# Side-chain swaps in a minibinder against a SnoaL-like protein

The target was a SnoaL-like domain-containing protein from Endozoicomonas.

Target sequence: MPLTNLDAFFLKYADYHKRADALGLMTQFTERAVFWEACGSDLQGKEEIHGWYRFMFSRWEIDNMEYDLAAEMVREDLVCCACYWNVRCSEKGSEQGMRNVIVRSSYALRTVDEGLKIWHLHSGV

Starting binder sequence: MNYTAEELKYILYKMMVDKAQGLGKFTDKEIKETLKMIEKQAKKNYPDDALLKRMIKNFRRMIQ

The two are predicted to dock like this:
Amino acid sequence: MPLTNLDAFFLKYADYHKRADALGLMTQFTERAVFWEACGSDLQGKEEIHGWYRFMFSRWEIDNMEYDLAAEMVREDLVCCACYWNVRCSEKGSEQGMRNVIVRSSYALRTVDEGLKIWHLHSGV
Amino acid sequence: MNYTAEELKYILYKMMVDKAQGLGKFTDKEIKETLKMIEKQAKKNYPDDALLKRMIKNFRRMIQ
């Protein structure tokens, strides 16, 4: 079955999380992207988002991320979509081990010359 | 005692989660005193840390 551009985007996105590749993730955001992350931080622009991913990867390890697409609308260079992410993760140094968390994420993606990039991301648990 | 920037972020993150989820692990007094310490060290030792500044700003907005 052929992958859609959106499937390919989210597979790469998930892979960067699993590999703790914060710089890789920055290639998937627009320069002035806004990310409202699940614990309430309002991250504005790549510098803040990069810092967040470096902080997150210093404290947590992501073993797996799989998504179910809940909604999608495409108009010209804009893709709006919502995903349920099943995230398997653990806190580094914790005795609690791996746990699964469902994260609900809403994306506004822009199509640019390099492909799809996140313009706005809102995540919640 | 001086904390690293990463330690300040972690302390702040734990308080944010506590407040957002209503866990009650920190009293209002502990939150105010700890935030004051974080702000003081962030301004003195880490003035160029964009994430730390953003997290402090967001947490102030989150509390009364």
């Amino acid at each position: 079955m052929p992958l859609t551009n959106l499937d390919a985007f989210f597979l790469k996105y998930a892979d960067y999380h699993k590999r703790a590749d914060a710089l890789g993730l920055m290639t998937q955001f627009t320069e002035r992207a806004v990310f409202w992350e699940a614990c309430g931080s309002d991250l504005q622009g790549k510098e803040e988002i990069h810092g967040w991913y470096r902080f997150m990867f210093s404290r947590w390890e992501i073993d797996n991320m799989e998504y179910d697409l809940a909604a999608e609308m495409v108009r010209e260079d804009l893709v709006c979509c919502a995903c349920y992410w099943n995230v398997r993760c653990s806190e580094k140094g914790s005795e609690q081990g791996m746990r699964n968390v469902i994260v609900r994420s809403s994306y506004a993606l822009r199509t640019v010359d390099e492909g799809l990039k996140i313009w706005h991301l809102h995540s919640g648990v | 005692m001086n904390y690293t920037a990463e330690e300040l972020k972690y302390i702040l993150y734990k308080m944010m989660v506590d407040k957002a989820q209503g866990l009650g692990k920190f009293t209002d007094k502990e939150i105010k005193e700890t935030l004051k310490m974080i702000e003081k060290q962030a301004k003195k030792n880490y003035p160029d840390d964009a994430l730390l500044k953003r997290m402090i700003k967001n947490f102030r907005r989150m509390i009364q």

All structures and binding effects described here were computed, and none was measured in an experiment.

## Step 1. Y13W and V17I

The swaps Y13W and V17I, both in binder helix 1, ranked lower than the starting design, which remained the parent (the best design so far). Binder Y13 had rested against target C39, W52 and F55, and V17 had also touched that cysteine. The variant could not be placed reliably on the target. Both swaps added bulk, so crowding was plausible, but their effects were not separated.

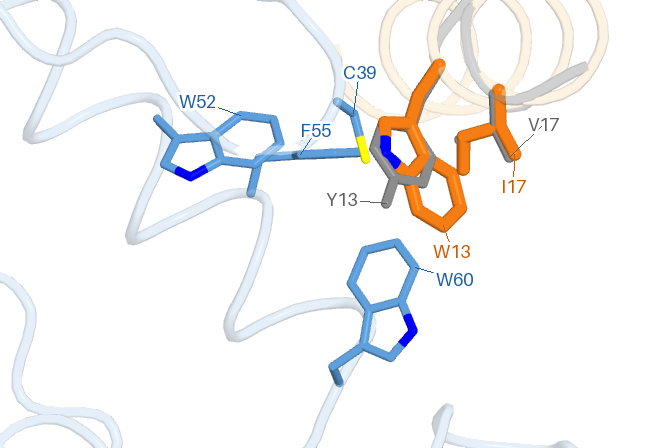
Y13W and V17I overlaid on the parent's pose near target C39, W52, F55 and W60, with old side chains gray, new ones orange and target residues blue. Throughout, dashed lines are the polar contacts of just the one model drawn; only those that persist from model to model count as bonds in the text.

## Step 2. K9R, Y10L, Y13E and N58R

Together, K9R, Y10L, Y13E and N58R were predicted to diminish binding. In the parent, K9, Y10 and Y13 gathered around target F55, Y10 hydrogen-bonded to target E91, and N58 in helix 3 bonded to the backbone of target D42. No clear binding pose emerged. Putting a carboxylate against an aromatic patch may have been costly, although any of the swaps could have contributed.

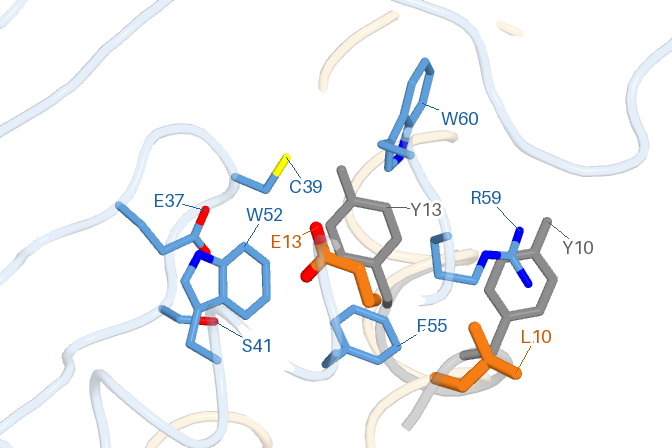
Y13E and Y10L with target E37, C39, S41, W52, F55, R59 and W60.

## Step 3. Y13T

On its own, Y13T ranked lower than the parent. The binder's position became uncertain. Threonine retained a hydroxyl but was probably too short to span target C39, W52 and F55 as the tyrosine ring had.

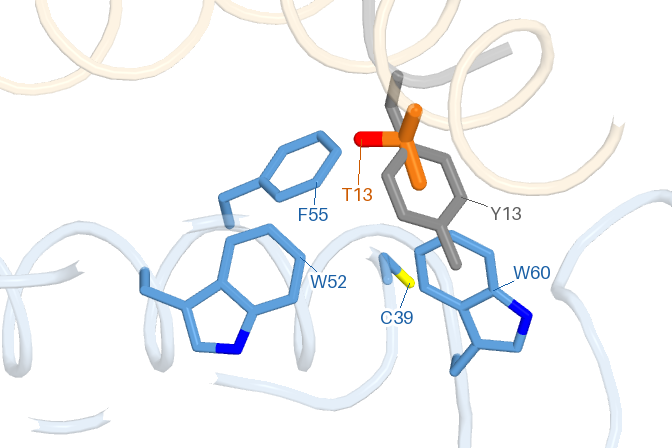
Y13T beside target C39, W52, F55 and W60.

## Step 4. Y13V and R54N

Pairing Y13V with R54N was predicted to diminish binding. Binder R54, in helix 3, had formed a salt bridge with target E48 and a hydrogen bond to the backbone of target D42. Asparagine lacked its charge and reach, and valine lacked the broad ring of Y13. Either loss could have mattered, but there was no dependable pose to inspect.

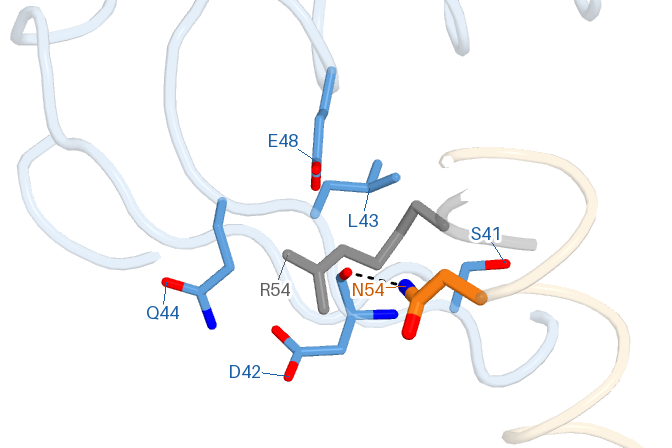
R54N with target S41, D42, L43, Q44 and E48.

## Step 5. Y13H, A50L, R54F and N58D

The variant carrying Y13H, A50L, R54F and N58D ranked lower. Its contacts could not be assigned. Binder A50, R54 and N58 had faced the acidic target residues E47, E48 and D42, respectively, so removing a positive charge and adding a negative one may have been unfavorable. The smaller, more polar ring at binder position 13 was another possible cause.

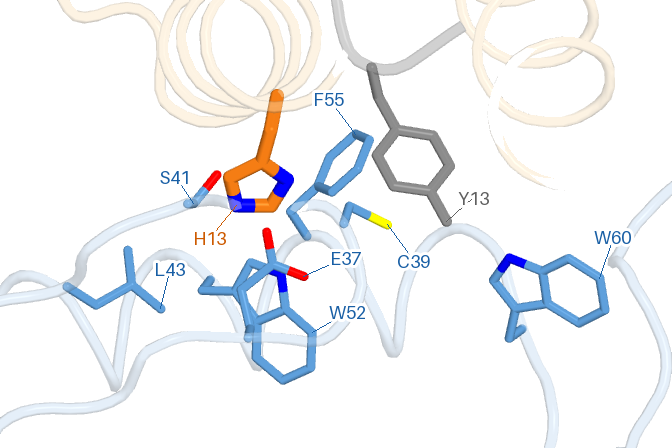
Y13H among target E37, C39, S41, L43, W52, F55 and W60.

## Step 6. K9F and M62Q

Predicted binding diminished with K9F and M62Q. Binder K9 had lain against target F55, while M62 in helix 3 only grazed target C39. A new phenyl ring might in principle have paired with target F55, but the variant had no well-defined pose, and the old contacts did not explain the result.

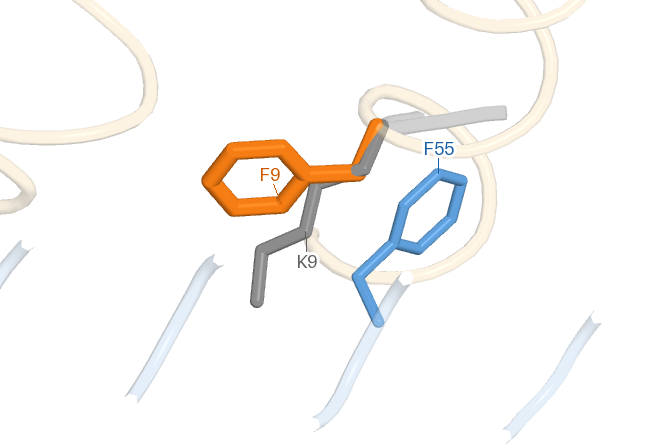
K9F next to target F55.

## Step 7. E6D and N58S

E6D and N58S together were predicted to boost binding greatly, and this variant became the parent. In helix 1, E6 had only brushed the target, whereas the shorter D6 formed a salt bridge with target R59. Binder S58 preserved the contact with target S41 and the bond to the backbone of target D42, and it also hydrogen-bonded to that aspartate's side chain.

Elsewhere, binder Y10, M16 and A20 gained contacts with target W60, G40 and C39, respectively. The shorter side chains may have let the helices settle closer, although this step did not reveal each swap's share.

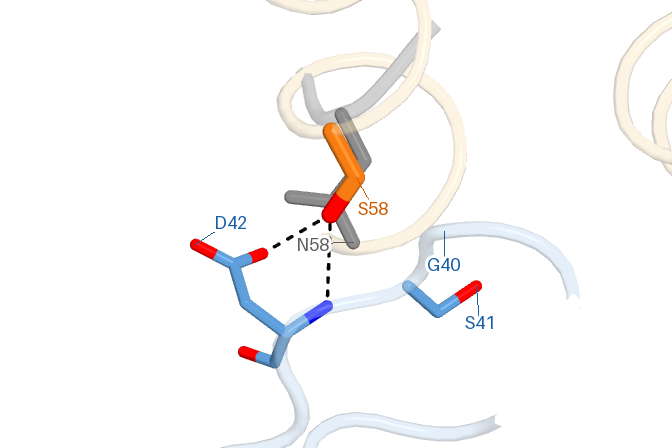
N58S beside target G40, S41 and D42.

## Step 8. Y10H, V17H, Q21Y and R54A

With Y10H, V17H, Q21Y and R54A, the design ranked far higher, and all four swaps were carried forward. Binder Q21 had made no lasting contact, but Y21 reached target A38 and V125 and hydrogen-bonded to the A38 backbone, extending the interface along helix 1. Binder H17 took over the valine's contact with target C39.

The other swaps gave up contacts. Binder H10 still touched target R59 but lost the tyrosine's interactions with target F55, W60 and E91, and A54 kept only a contact with target E48, without the salt bridge. Meanwhile, binder Y13 gained a hydrogen bond to target E37, and L51 met target F55. The gain could not be assigned to any one swap.

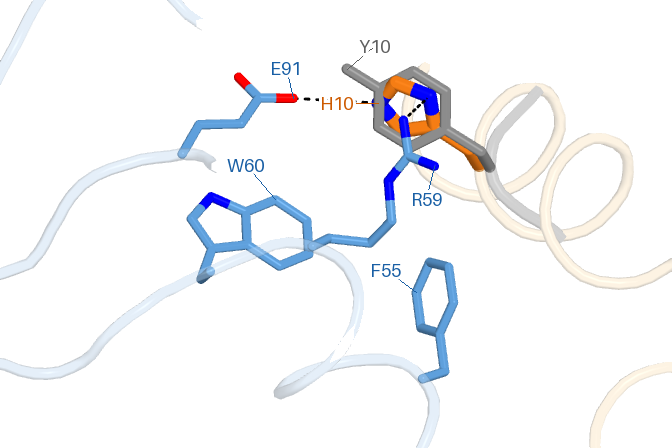
Y10H with target F55, R59, W60 and E91.

## Step 9. A20Q and S58H

A20Q with S58H ranked far lower than the new parent. Binder A20 had sat against target C39, and binder S58 against target S41 and the D42 backbone. The variant lacked a credible pose, perhaps because one or both larger side chains did not fit along this stretch.

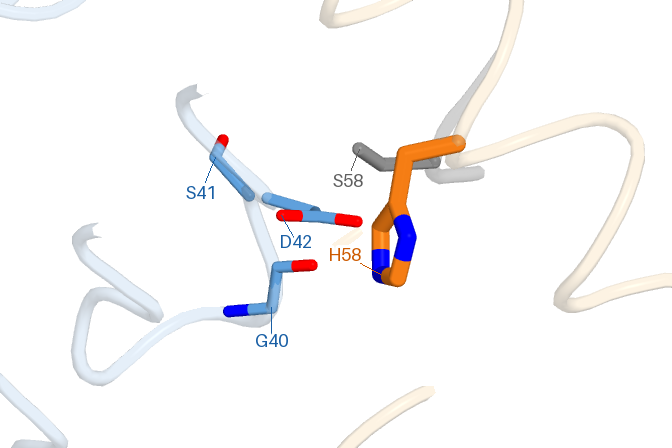
S58H near target G40, S41 and D42.

## Step 10. M55I

The helix 3 swap M55I was predicted to diminish binding sharply. Both side chains made only glancing contact with target S41, so local contacts did not explain the drop. Farther away, binder Y21 lost its packing against target A38. The stiffer, β-branched isoleucine may have altered how the helices sat together.

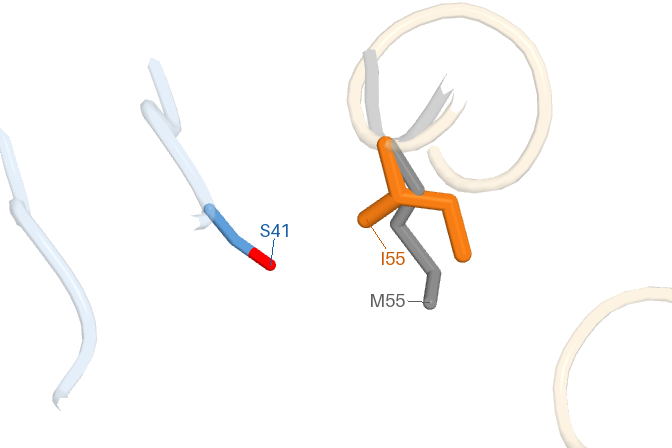
M55I beside target S41.

## Step 11. Y21F

Y21F ranked lower than the parent. The phenylalanine ring still touched target V125, but both the packing against target A38 and the hydrogen bond to its backbone disappeared. Because the swap removed only a hydroxyl, that group probably helped anchor the ring to the target loop.

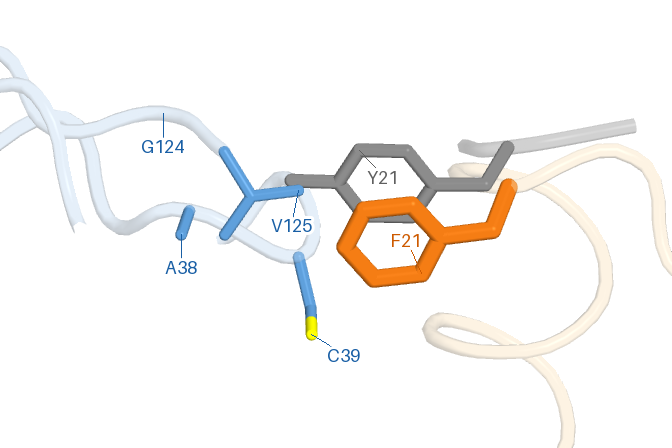
Y21F with target A38, C39, G124 and V125.

## Step 12. D6E, H10Y, Y21Q and S58D

Combining D6E, H10Y, Y21Q and S58D was predicted to diminish binding greatly. The first three swaps restored starting residues, removing both the Y21 ring and the aspartate that had bonded to target S58 and R59. The fourth put a negative charge at a position facing target D42, where repulsion was plausible. The pose was unresolved, and no single cause could be identified.

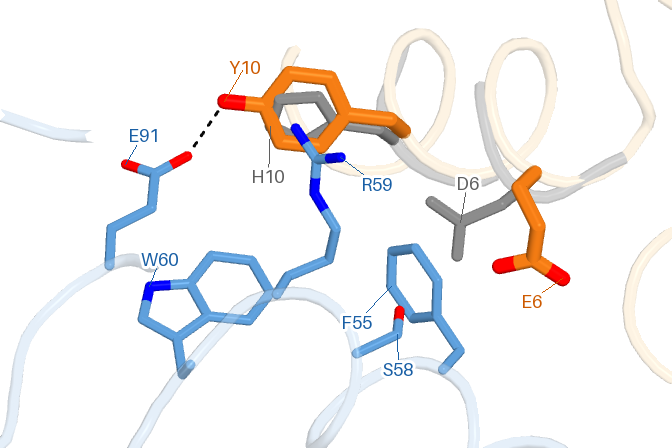
H10Y and D6E near target F55, S58, R59, W60 and E91.

## Step 13. A54D

A54D alone ranked far lower. Binder A54 had rested on target E48, and the variant had no reliable placement. Since both arginine and alanine had been accommodated here, repulsion between carboxylates seemed a likelier explanation than size alone.

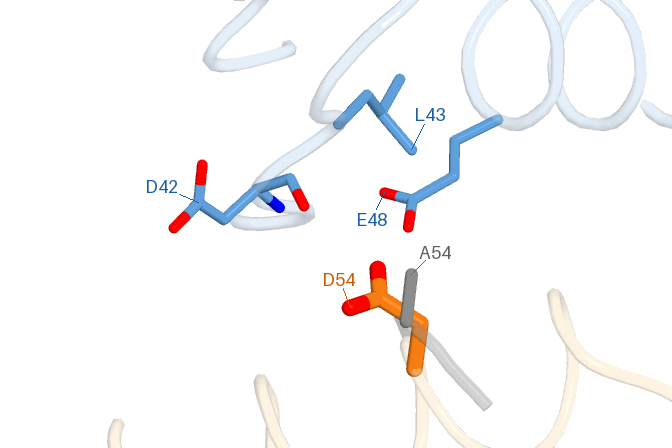
A54D with target D42, L43 and E48.

## Step 14. S58N

The reversion S58N was predicted to diminish binding substantially. Asparagine still touched target S41 and bonded to the backbone of target D42, and it also leaned on that aspartate. However, binder M16 and M62 lost contact with target G40, and Y21 no longer packed against target A38. The larger residue may have propped the interface open, which supported a role for serine in the gain at step 7.

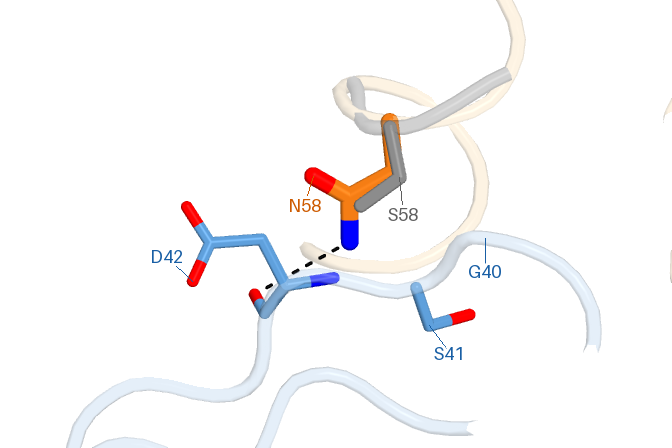
S58N beside target G40, S41 and D42.

## Step 15. H17N, A20F, Y21W and A54E

The set H17N, A20F, Y21W and A54E ranked far lower. In the parent, H17 and A20 met target C39, and Y21 bonded to neighboring target A38. Larger rings may have crowded this loop, and binder E54 may have repelled target E48. With several swaps and no trustworthy pose, both explanations remained tentative.

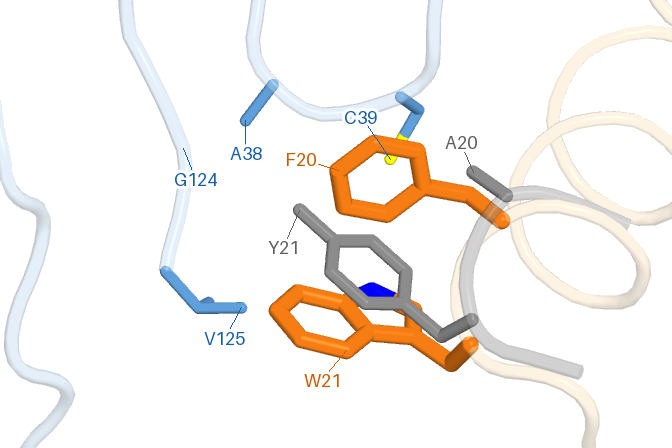
Y21W and A20F overlaid on the parent's pose near target A38, C39, G124 and V125.

## Step 16. L51A

L51A, in helix 3, was predicted to boost binding and was kept in the parent. Binder L51 had contacted target G51, W52 and F55, whereas alanine touched only the glycine. Binder M55 now lay against both target aromatic residues. Trimming the leucine apparently made room for the flexible methionine, one helical turn away, to cover that surface.

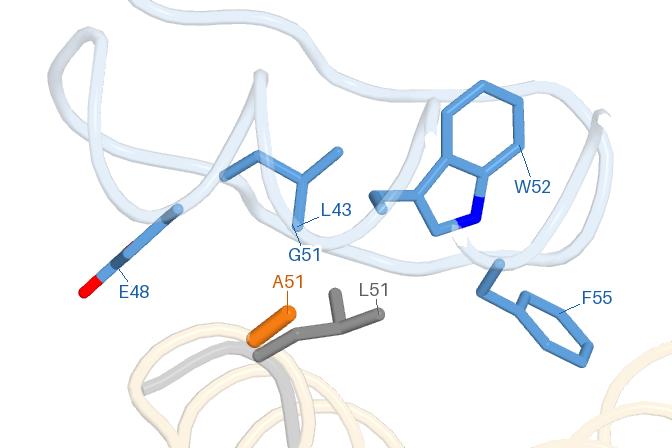
L51A with target L43, E48, G51, W52 and F55.

## Step 17. Y13V and A51R

Y13V with A51R ranked far lower than the updated parent. Binder Y13 had hydrogen-bonded to target E37 while nestled among target C39, W52, F55 and W60, a role that valine was unlikely to fill. Arginine also added bulk and charge opposite target G51. The binding geometry was uncertain, and either swap could have been responsible.

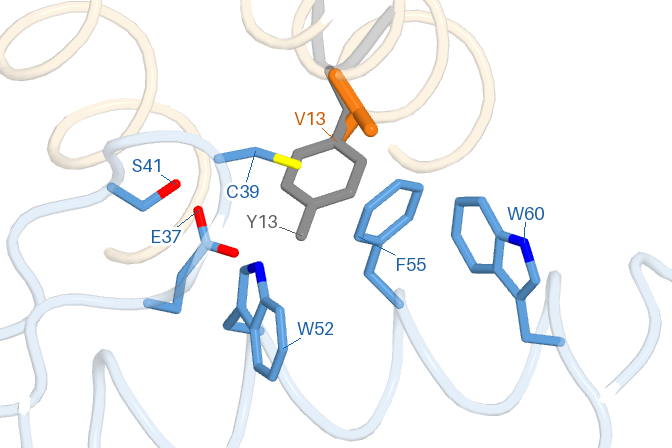
Y13V overlaid on the parent's pose near target E37, C39, S41, W52, F55 and W60.

## The final design and the target's preferences

The best design came from step 16. It carried E6D, Y10H, V17H, Q21Y, L51A, R54A and N58S, ranked far higher than the start, and had a confidently predicted interface.

Final binder sequence: MNYTADELKHILYKMMHDKAYGLGKFTDKEIKETLKMIEKQAKKNYPDDAALKAMIKSFRRMIQ

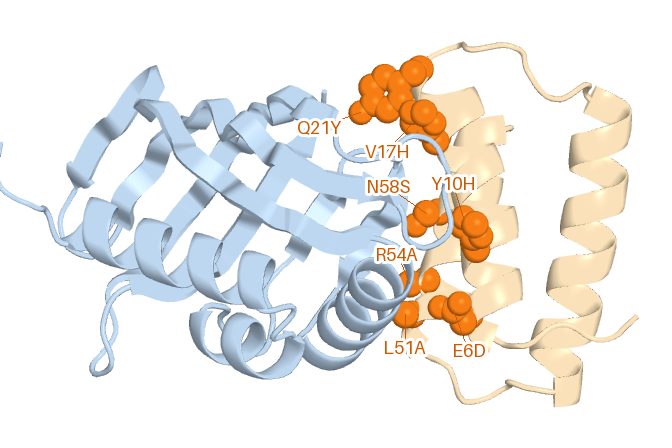
The final complex, with the target pale blue, the binder pale orange and side chains that differ from the start as orange spheres.

On binder helix 1, the predictions favored tyrosines that both packed and hydrogen-bonded: Y13 in the target's aromatic patch beside E37, and Y21 at target A38 and V125. The best design also paired a short acid, D6, with target R59, and its H10 hydrogen-bonded to target R59 and E91, although neither swap was tested alone. Binder K9 lay on target F55, while M16, H17 and the small A20 covered target C39 through S41.

On helix 3, the predictions favored small residues, with alanine at 51, serine at 58 against the target backbone and, as part of a group of swaps, alanine at 54. A flexible methionine at binder position 55 covered target W52 and F55, and binder R61 formed a salt bridge with target D42. The predictions argued against replacing binder Y13, removing the Y21 hydroxyl, putting isoleucine at 55, enlarging residue 58, or placing an acid at 54 opposite target E48.